Student: What is the starting design, and how does it sit on its target?

Tutor: It is a nanobody with no reliably predicted placement on its target, ABC-three component system middle component 6 from Acinetobacter baumannii. All structures and binding effects here are computed, not measured.

Student: These are the sequences, each numbered sequentially rather than by an antibody scheme.

Target: MLILNESRPEISLYYLGALLIKLINEGDIHEIYLSELYILFNNTNPISFNRFMLVLDWLYIIGVIKTTVEGKILCTLKN

Nanobody: QVQLQESGGGLVQPGGSLRLSCAASGRILSNNDMSWFRQAPGKEREFVATARWSGGETFYADSVQGRFTVSRDNAKNTVYLQMNSLKPEDTAVYYCAIIELRGPGGYESYWGQGTQVTVSS

A model of the two together, with the target as the first chain:
Amino acid sequence: MLILNESRPEISLYYLGALLIKLINEGDIHEIYLSELYILFNNTNPISFNRFMLVLDWLYIIGVIKTTVEGKILCTLKN
Amino acid sequence: QVQLQESGGGLVQPGGSLRLSCAASGRILSNNDMSWFRQAPGKEREFVATARWSGGETFYADSVQGRFTVSRDNAKNTVYLQMNSLKPEDTAVYYCAIIELRGPGGYESYWGQGTQVTVSS
Repeated sequence: MLILNESRPEISLYYLGALLIKLINEGDIHEIYLSELYILFNNTNPISFNRFMLVLDWLYIIGVIKTTVEGKILCTLKN
Repeated sequence: QVQLQESGGGLVQPGGSLRLSCAASGRILSNNDMSWFRQAPGKEREFVATARWSGGETFYADSVQGRFTVSRDNAKNTVYLQMNSLKPEDTAVYYCAIIELRGPGGYESYWGQGTQVTVSS
């Protein structure tokens, strides 16, 4: 999967999404402000903020996260 | 623990410049990025810029790219935000932050009190 086409945007977002899910699980993160999650992810996986937002859109589409009106990210895969 | 103190905010005319500073004290360290956020009245807090601890990498929100420059002095545990070509839409309280992953307990975030930046003619 990683080897096949890292230059294609859709594949890169899928891979980056998996890394973000891994971070959320390892940190036992249930709720976090979007900007805070960006900083945590960027610390180990350098990424522009705009690309990070695309990764979040992907995770939202597949149901891994939800958002609140206050701008928080709710992680729906956690207990 | 970490304490953050911002300074350098104020009133400036459109097109003007300001330089913000944020000093960290307590636990210094580390491998944590130092970041700037801002919040305008009635809006959500938004990312502005971050300076990575190592490698010299910097990252900016699109709205400030090319106008703002973040830098840090690791010896002083201080991050700076040079703001040029300021616009009325840059008016906000600017916060300095360190956000770090904890183990099973989630994450920790450390925020300063904020410094007001007002861009008005």

What does Ile99Val do in the nanobody's CDR3, where isoleucine has no dependable contacts to describe?

Tutor: It is predicted to stabilize the complex and becomes the baseline. Val99 nestles against target Glu36, Ile39 and Leu40, and its backbone hydrogen-bonds to target Asn43. A compact, nonpolar side chain seems to suit this helix face.

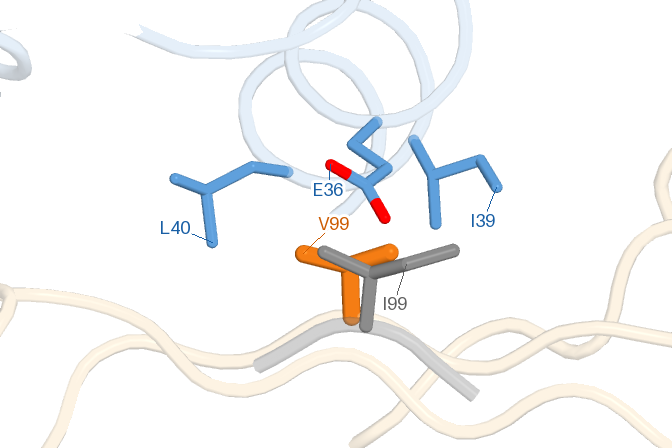
Ile99Val beside target Glu36, Ile39 and Leu40, with the old side chain gray, the new one orange and target residues blue. Only one of the repeated predictions is pictured each time, with dashes for its possible hydrogen bonds; some don't hold up in repeat predictions, and the text doesn't count them.

Student: In CDR3, Leu101 rests against target Leu23 and Leu40. What about Leu101Trp?

Tutor: That is a predicted loss. The nanobody docks differently, with Trp101 against target Met53, Leu56, Tyr60, Ile65, Thr67 and Ile73 and hydrogen-bonded to Asp57. The ring may be too bulky for leucine's site.

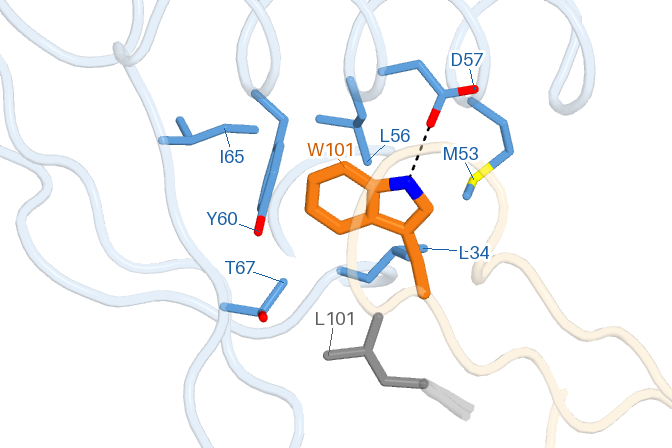
Leu101Trp near target Met53, Leu56, Asp57 and Tyr60, with the old binder overlaid on the new pose.

Student: Tyr107, also in CDR3, lies against target Ile29 and Ile32 and hydrogen-bonds to Glu31's backbone. And Tyr107Phe?

Tutor: The modelled interface deteriorates. The pose changes, putting Phe107 against target Leu34, Met53, Leu56, Ile65 and Thr67. The hydroxyl may help position this baseline, though that needn't make it essential.

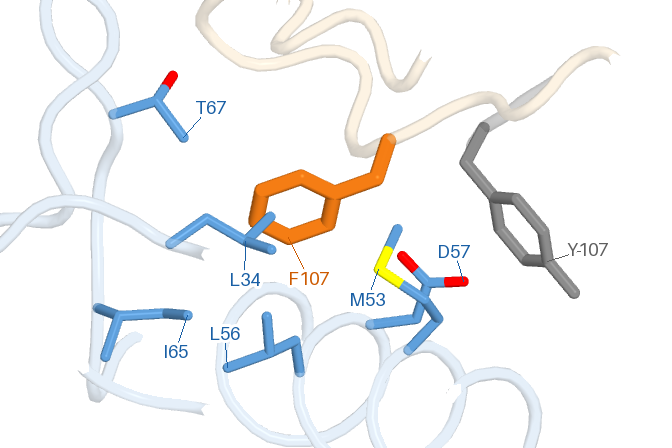
Tyr107Phe near target Leu34, Met53, Leu56 and Ile65, with the old binder overlaid on the new pose.

Student: How does Tyr107Thr fare at the same site?

Tutor: It is expected to be a weaker binder, with no trustworthy placement. Threonine is perhaps too short and polar to cover the target's isoleucines.

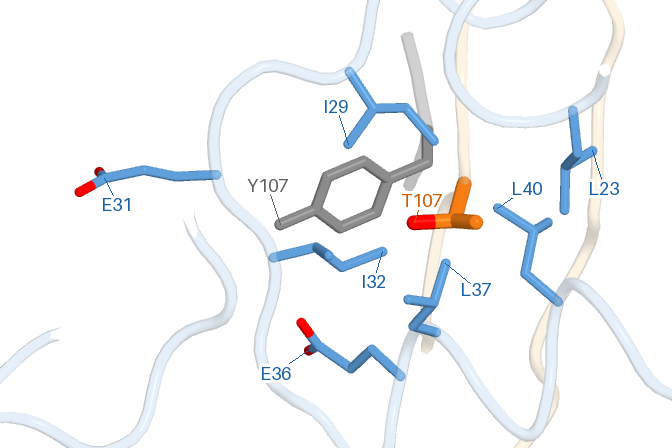
Tyr107Thr overlaid on the earlier pose, near target Ile29, Glu31 and Ile32.

Student: In CDR1, Asp33 touches target Asn43. What happens with Asp33Asn?

Tutor: This variant is predicted to bind more tightly, so the baseline becomes Ile99Val+Asp33Asn. Asn33 hydrogen-bonds to the backbone of target Asn42. Unlike aspartate, its amide can donate to a carbonyl, which may explain the gain.

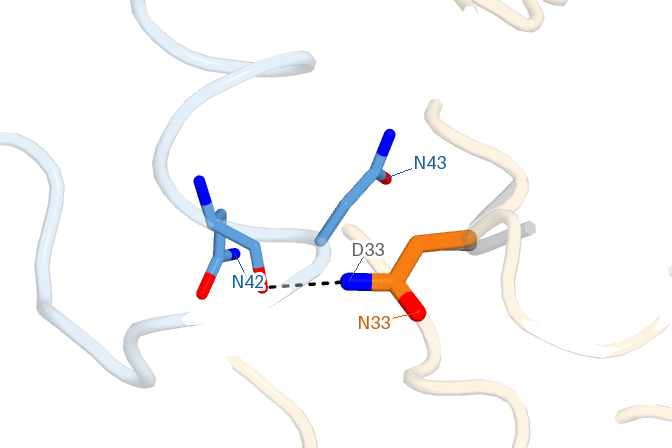
Asp33Asn beside target Asn42 and Asn43.

Student: Tyr107 still leans on target Ile29 and Ile32. What does Tyr107Ile give?

Tutor: Essentially no predicted change, so tyrosine stays. Ile107 keeps that packing, suggesting neither ring nor hydroxyl is indispensable here. The backbone bond to target Gly27 moves from nanobody Gly106 to Gly105, while Leu101 loses target Leu23 and Trp111 loses its bond to target Glu36.

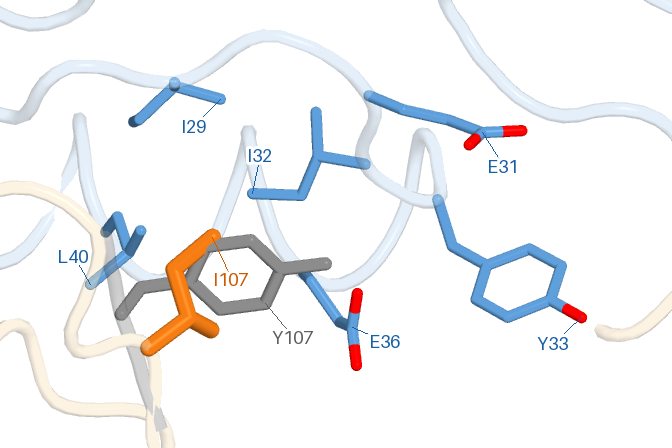
Tyr107Ile beside target Ile29 and Ile32.

Student: CDR2's Phe59 covers target Asn42, Pro46, Ile47 and Ser48. How about Phe59His?

Tutor: The modelled interface holds about level, and the baseline stands. His59 retains only target Ile47 and Ser48, while nanobody Trp111 picks up target Ile39, possibly compensating.

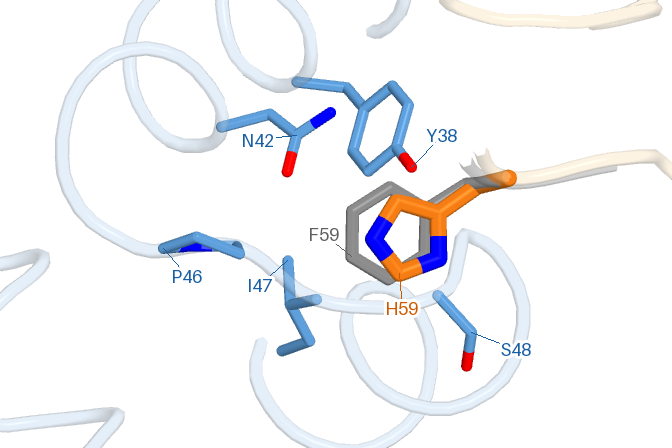
Phe59His near target Asn42, Pro46, Ile47 and Ser48.

Student: Glu100 in CDR3 only grazes target Leu40. What comes of Glu100Tyr?

Tutor: Predicted binding is much the same, so it isn't kept. Tyr100 merely brushes target Leu40 and Asn43, so this side chain probably contributes little.

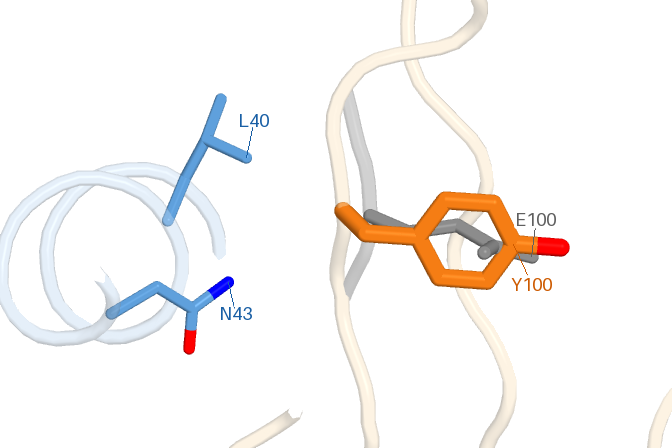
Glu100Tyr near target Leu40 and Asn43.

Student: And Gly105Tyr, where the CDR3 glycine just skims target Gly27?

Tutor: Neither gain nor loss is predicted, and glycine stays. Tyr105 also skims Gly27, apparently finding nothing to grip. Nanobody Tyr107 replaces Trp111 in hydrogen-bonding to target Glu36.

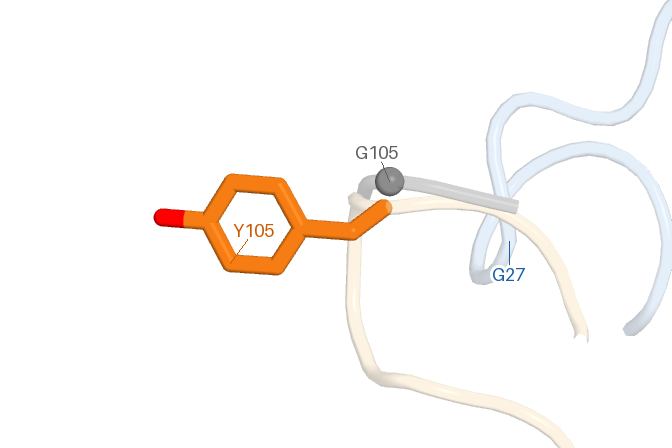
Gly105Tyr near target Gly27.

Student: Its neighbor Gly106 bonds to target Gly27, backbone to backbone. What does Gly106Phe do?

Tutor: It is predicted to destabilize the complex. Phe106 hardly reaches Gly27, whose bond passes to nanobody Gly105. Tyr107 gains a bond to target Glu36 but loses target Ile29, and Leu101 loses target Leu23. Glycine probably permits a loop shape that preserves this packing.

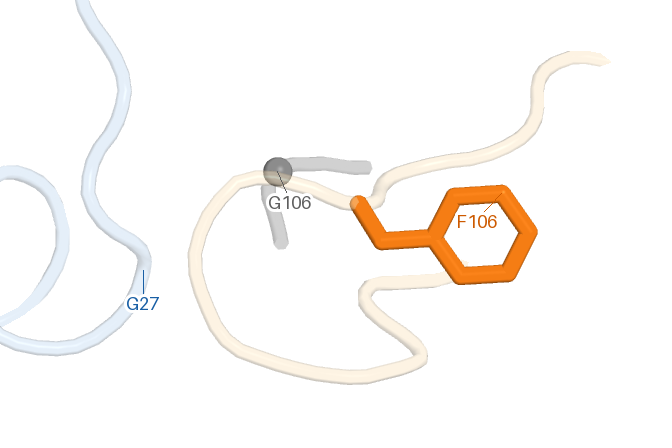
Gly106Phe near target Gly27.

Student: Back at Gly105, with its faint touch on target Gly27, what about Gly105Pro?

Tutor: The prediction hardly moves, nor does the baseline. Pro105 settles against target Asp28 without evident benefit, so this position seems tolerant.

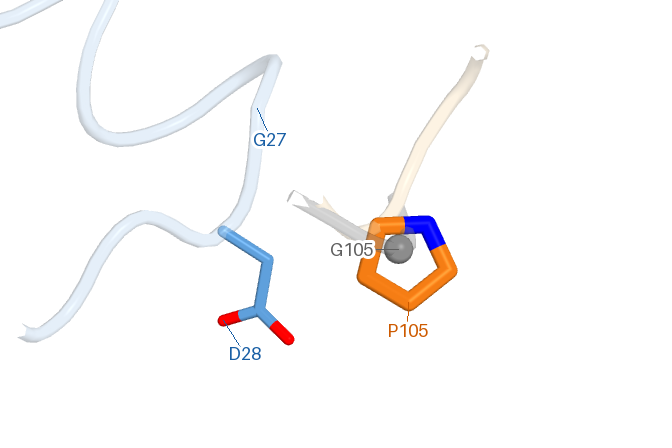
Gly105Pro near target Gly27 and Asp28.

Student: CDR3's Pro104 lightly brushes target Glu26, Gly27 and Asp28. And Pro104His?

Tutor: The modelled interface improves, and the mutation joins the baseline. His104 has no lasting contact with the target, so contacts don't explain the gain. Removing proline might let the loop relax.

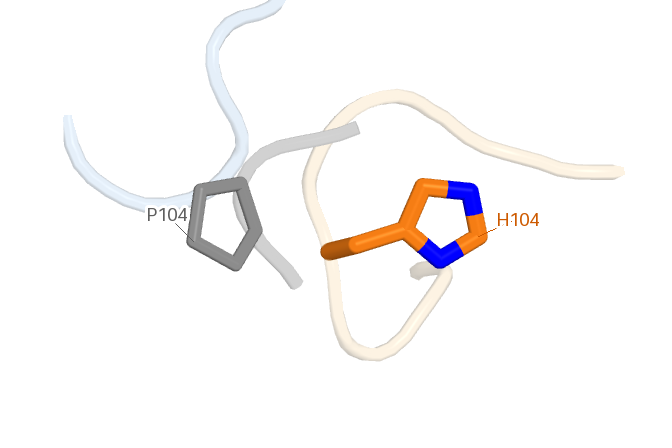
Pro104His, with the old binder overlaid on the new pose and no target residue close enough to draw.

Student: Val99 sits against target Glu36, Ile39 and Leu40, its backbone bonded to Asn43. What follows from Val99Glu?

Tutor: A large predicted loss, leaving no reliable pose. Pressing a negative charge against nonpolar residues, beside the target's own glutamate, is probably costly.

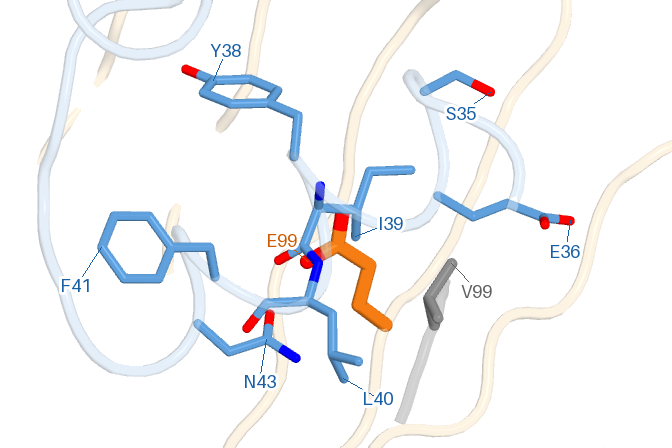
Val99Glu overlaid on the earlier pose, near target Glu36, Ile39 and Leu40.

Student: What about Val99Ile, restoring the original residue at that patch?

Tutor: Predicted binding is about equal, and valine stays. Ile99 makes the same contacts. Elsewhere, nanobody Asn33 rearranges against target Asn42 and Asn43, and Phe47 gains target Ile39. Tyr107 loses its bond to target Glu31, and Ser109 its packing against target Glu36. Valine's earlier advantage apparently depends on the surrounding sequence.

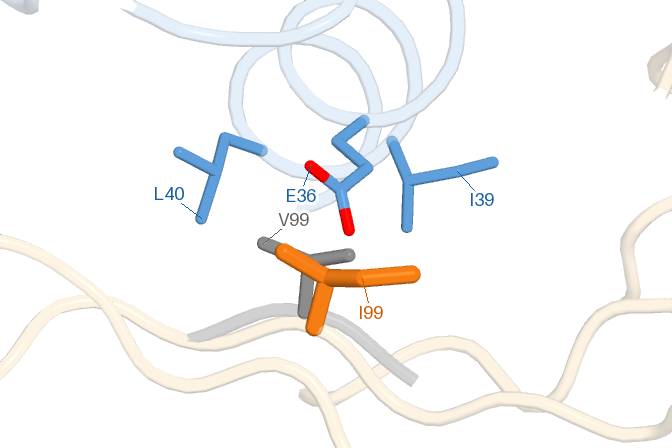
Val99Ile beside target Glu36, Ile39 and Leu40.

Student: In this baseline, Tyr107 meets target Ile29, Ile32 and Glu31's backbone. How does Tyr107Lys compare?

Tutor: It is predicted to bind more weakly. Lys107 keeps target Ile32 and forms a salt bridge with Glu36, but gives up Ile29 and Glu31, while nanobody Ser109 stops packing against Glu36. The charge pair seemingly cannot repay those losses.

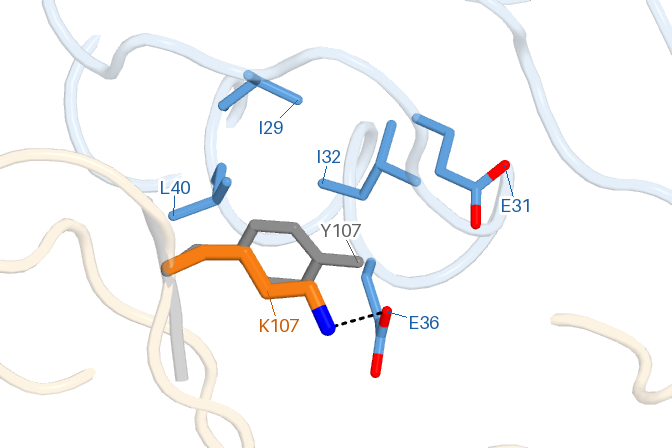
Tyr107Lys near target Ile29, Glu31, Ile32 and Glu36.

Student: And Val99Asn, where valine meets target Glu36, Ile39 and Leu40?

Tutor: Expect a much weaker binder, with no dependable placement. Asparagine is uncharged, so polarity itself looks unwelcome here.

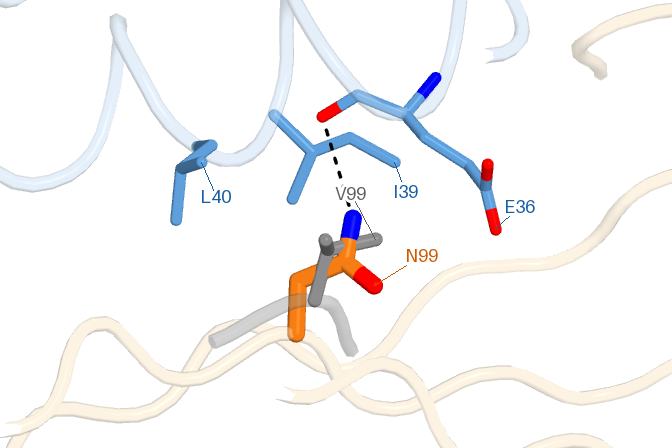
Val99Asn near target Glu36, Ile39 and Leu40.

Student: Ile98 in CDR3 scarcely touches target Ile39. What does Ile98Phe change?

Tutor: The modelled interface is about as good, so isoleucine stays. Phe98 is equally peripheral, likely leaving its extra bulk unused, and nanobody Phe59 loses target Asn42.

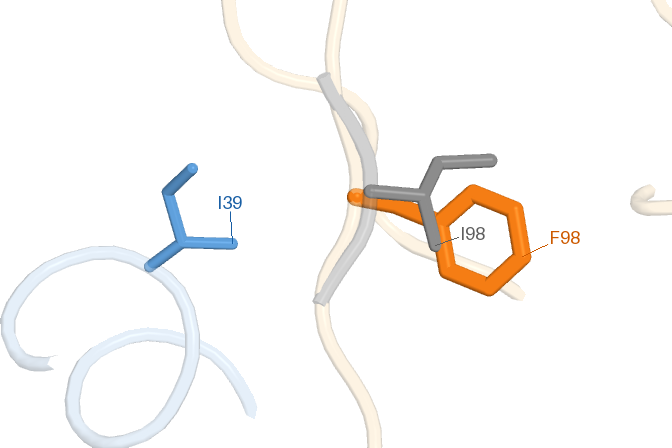
Ile98Phe near target Ile39.

Student: Which design comes out best overall?

Tutor: Asp33Asn+Ile99Val+Pro104His is expected to be a far stronger binder than the start, although confidence in its modelled interface is only moderate.

Its sequence is: QVQLQESGGGLVQPGGSLRLSCAASGRILSNNNMSWFRQAPGKEREFVATARWSGGETFYADSVQGRFTVSRDNAKNTVYLQMNSLKPEDTAVYYCAIVELRGHGGYESYWGQGTQVTVSS

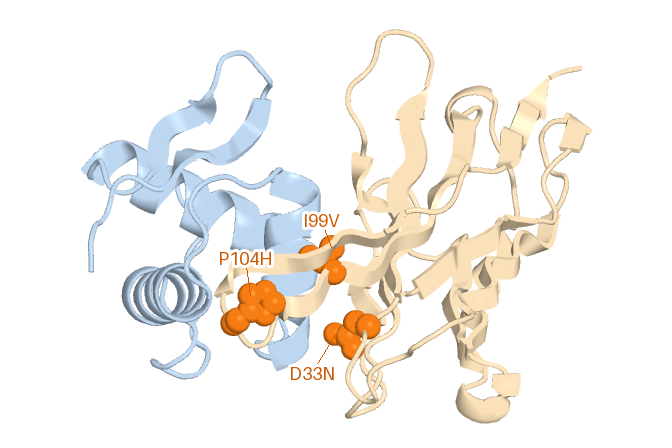
The final complex, with the target pale blue, the binder pale orange and side chains differing from the start as orange spheres.

Student: So what does this target want from a binder?

Tutor: The predictions favor nonpolar cover for the target's helical Ile39 and Leu40 and nearby Leu23, supplied by nanobody valine or isoleucine at 99 and leucine at 101. They favor glycine at 106 against target Gly27, and tyrosine at 107 over target Ile29 and Ile32, where isoleucine is also tolerated. Asparagine at 33 offers a hydrogen bond to target Asn42, and histidine is preferred to proline at 104 for unclear reasons.

The nanobody's framework contributes too: Phe37 meets target Ser35 and Ile39, Phe47 meets target Tyr38 and Phe49, and Trp111 bonds to target Glu36. CDR2's Arg52 and Phe59 hold the target's stretch from Asn42 to Ser48.

The predictions disfavor polar or charged residues at nanobody position 99, tryptophan at 101, phenylalanine at 106, and phenylalanine, threonine or lysine at 107. Extra bulk at the peripheral positions 98, 100 and 105 brings no predicted benefit.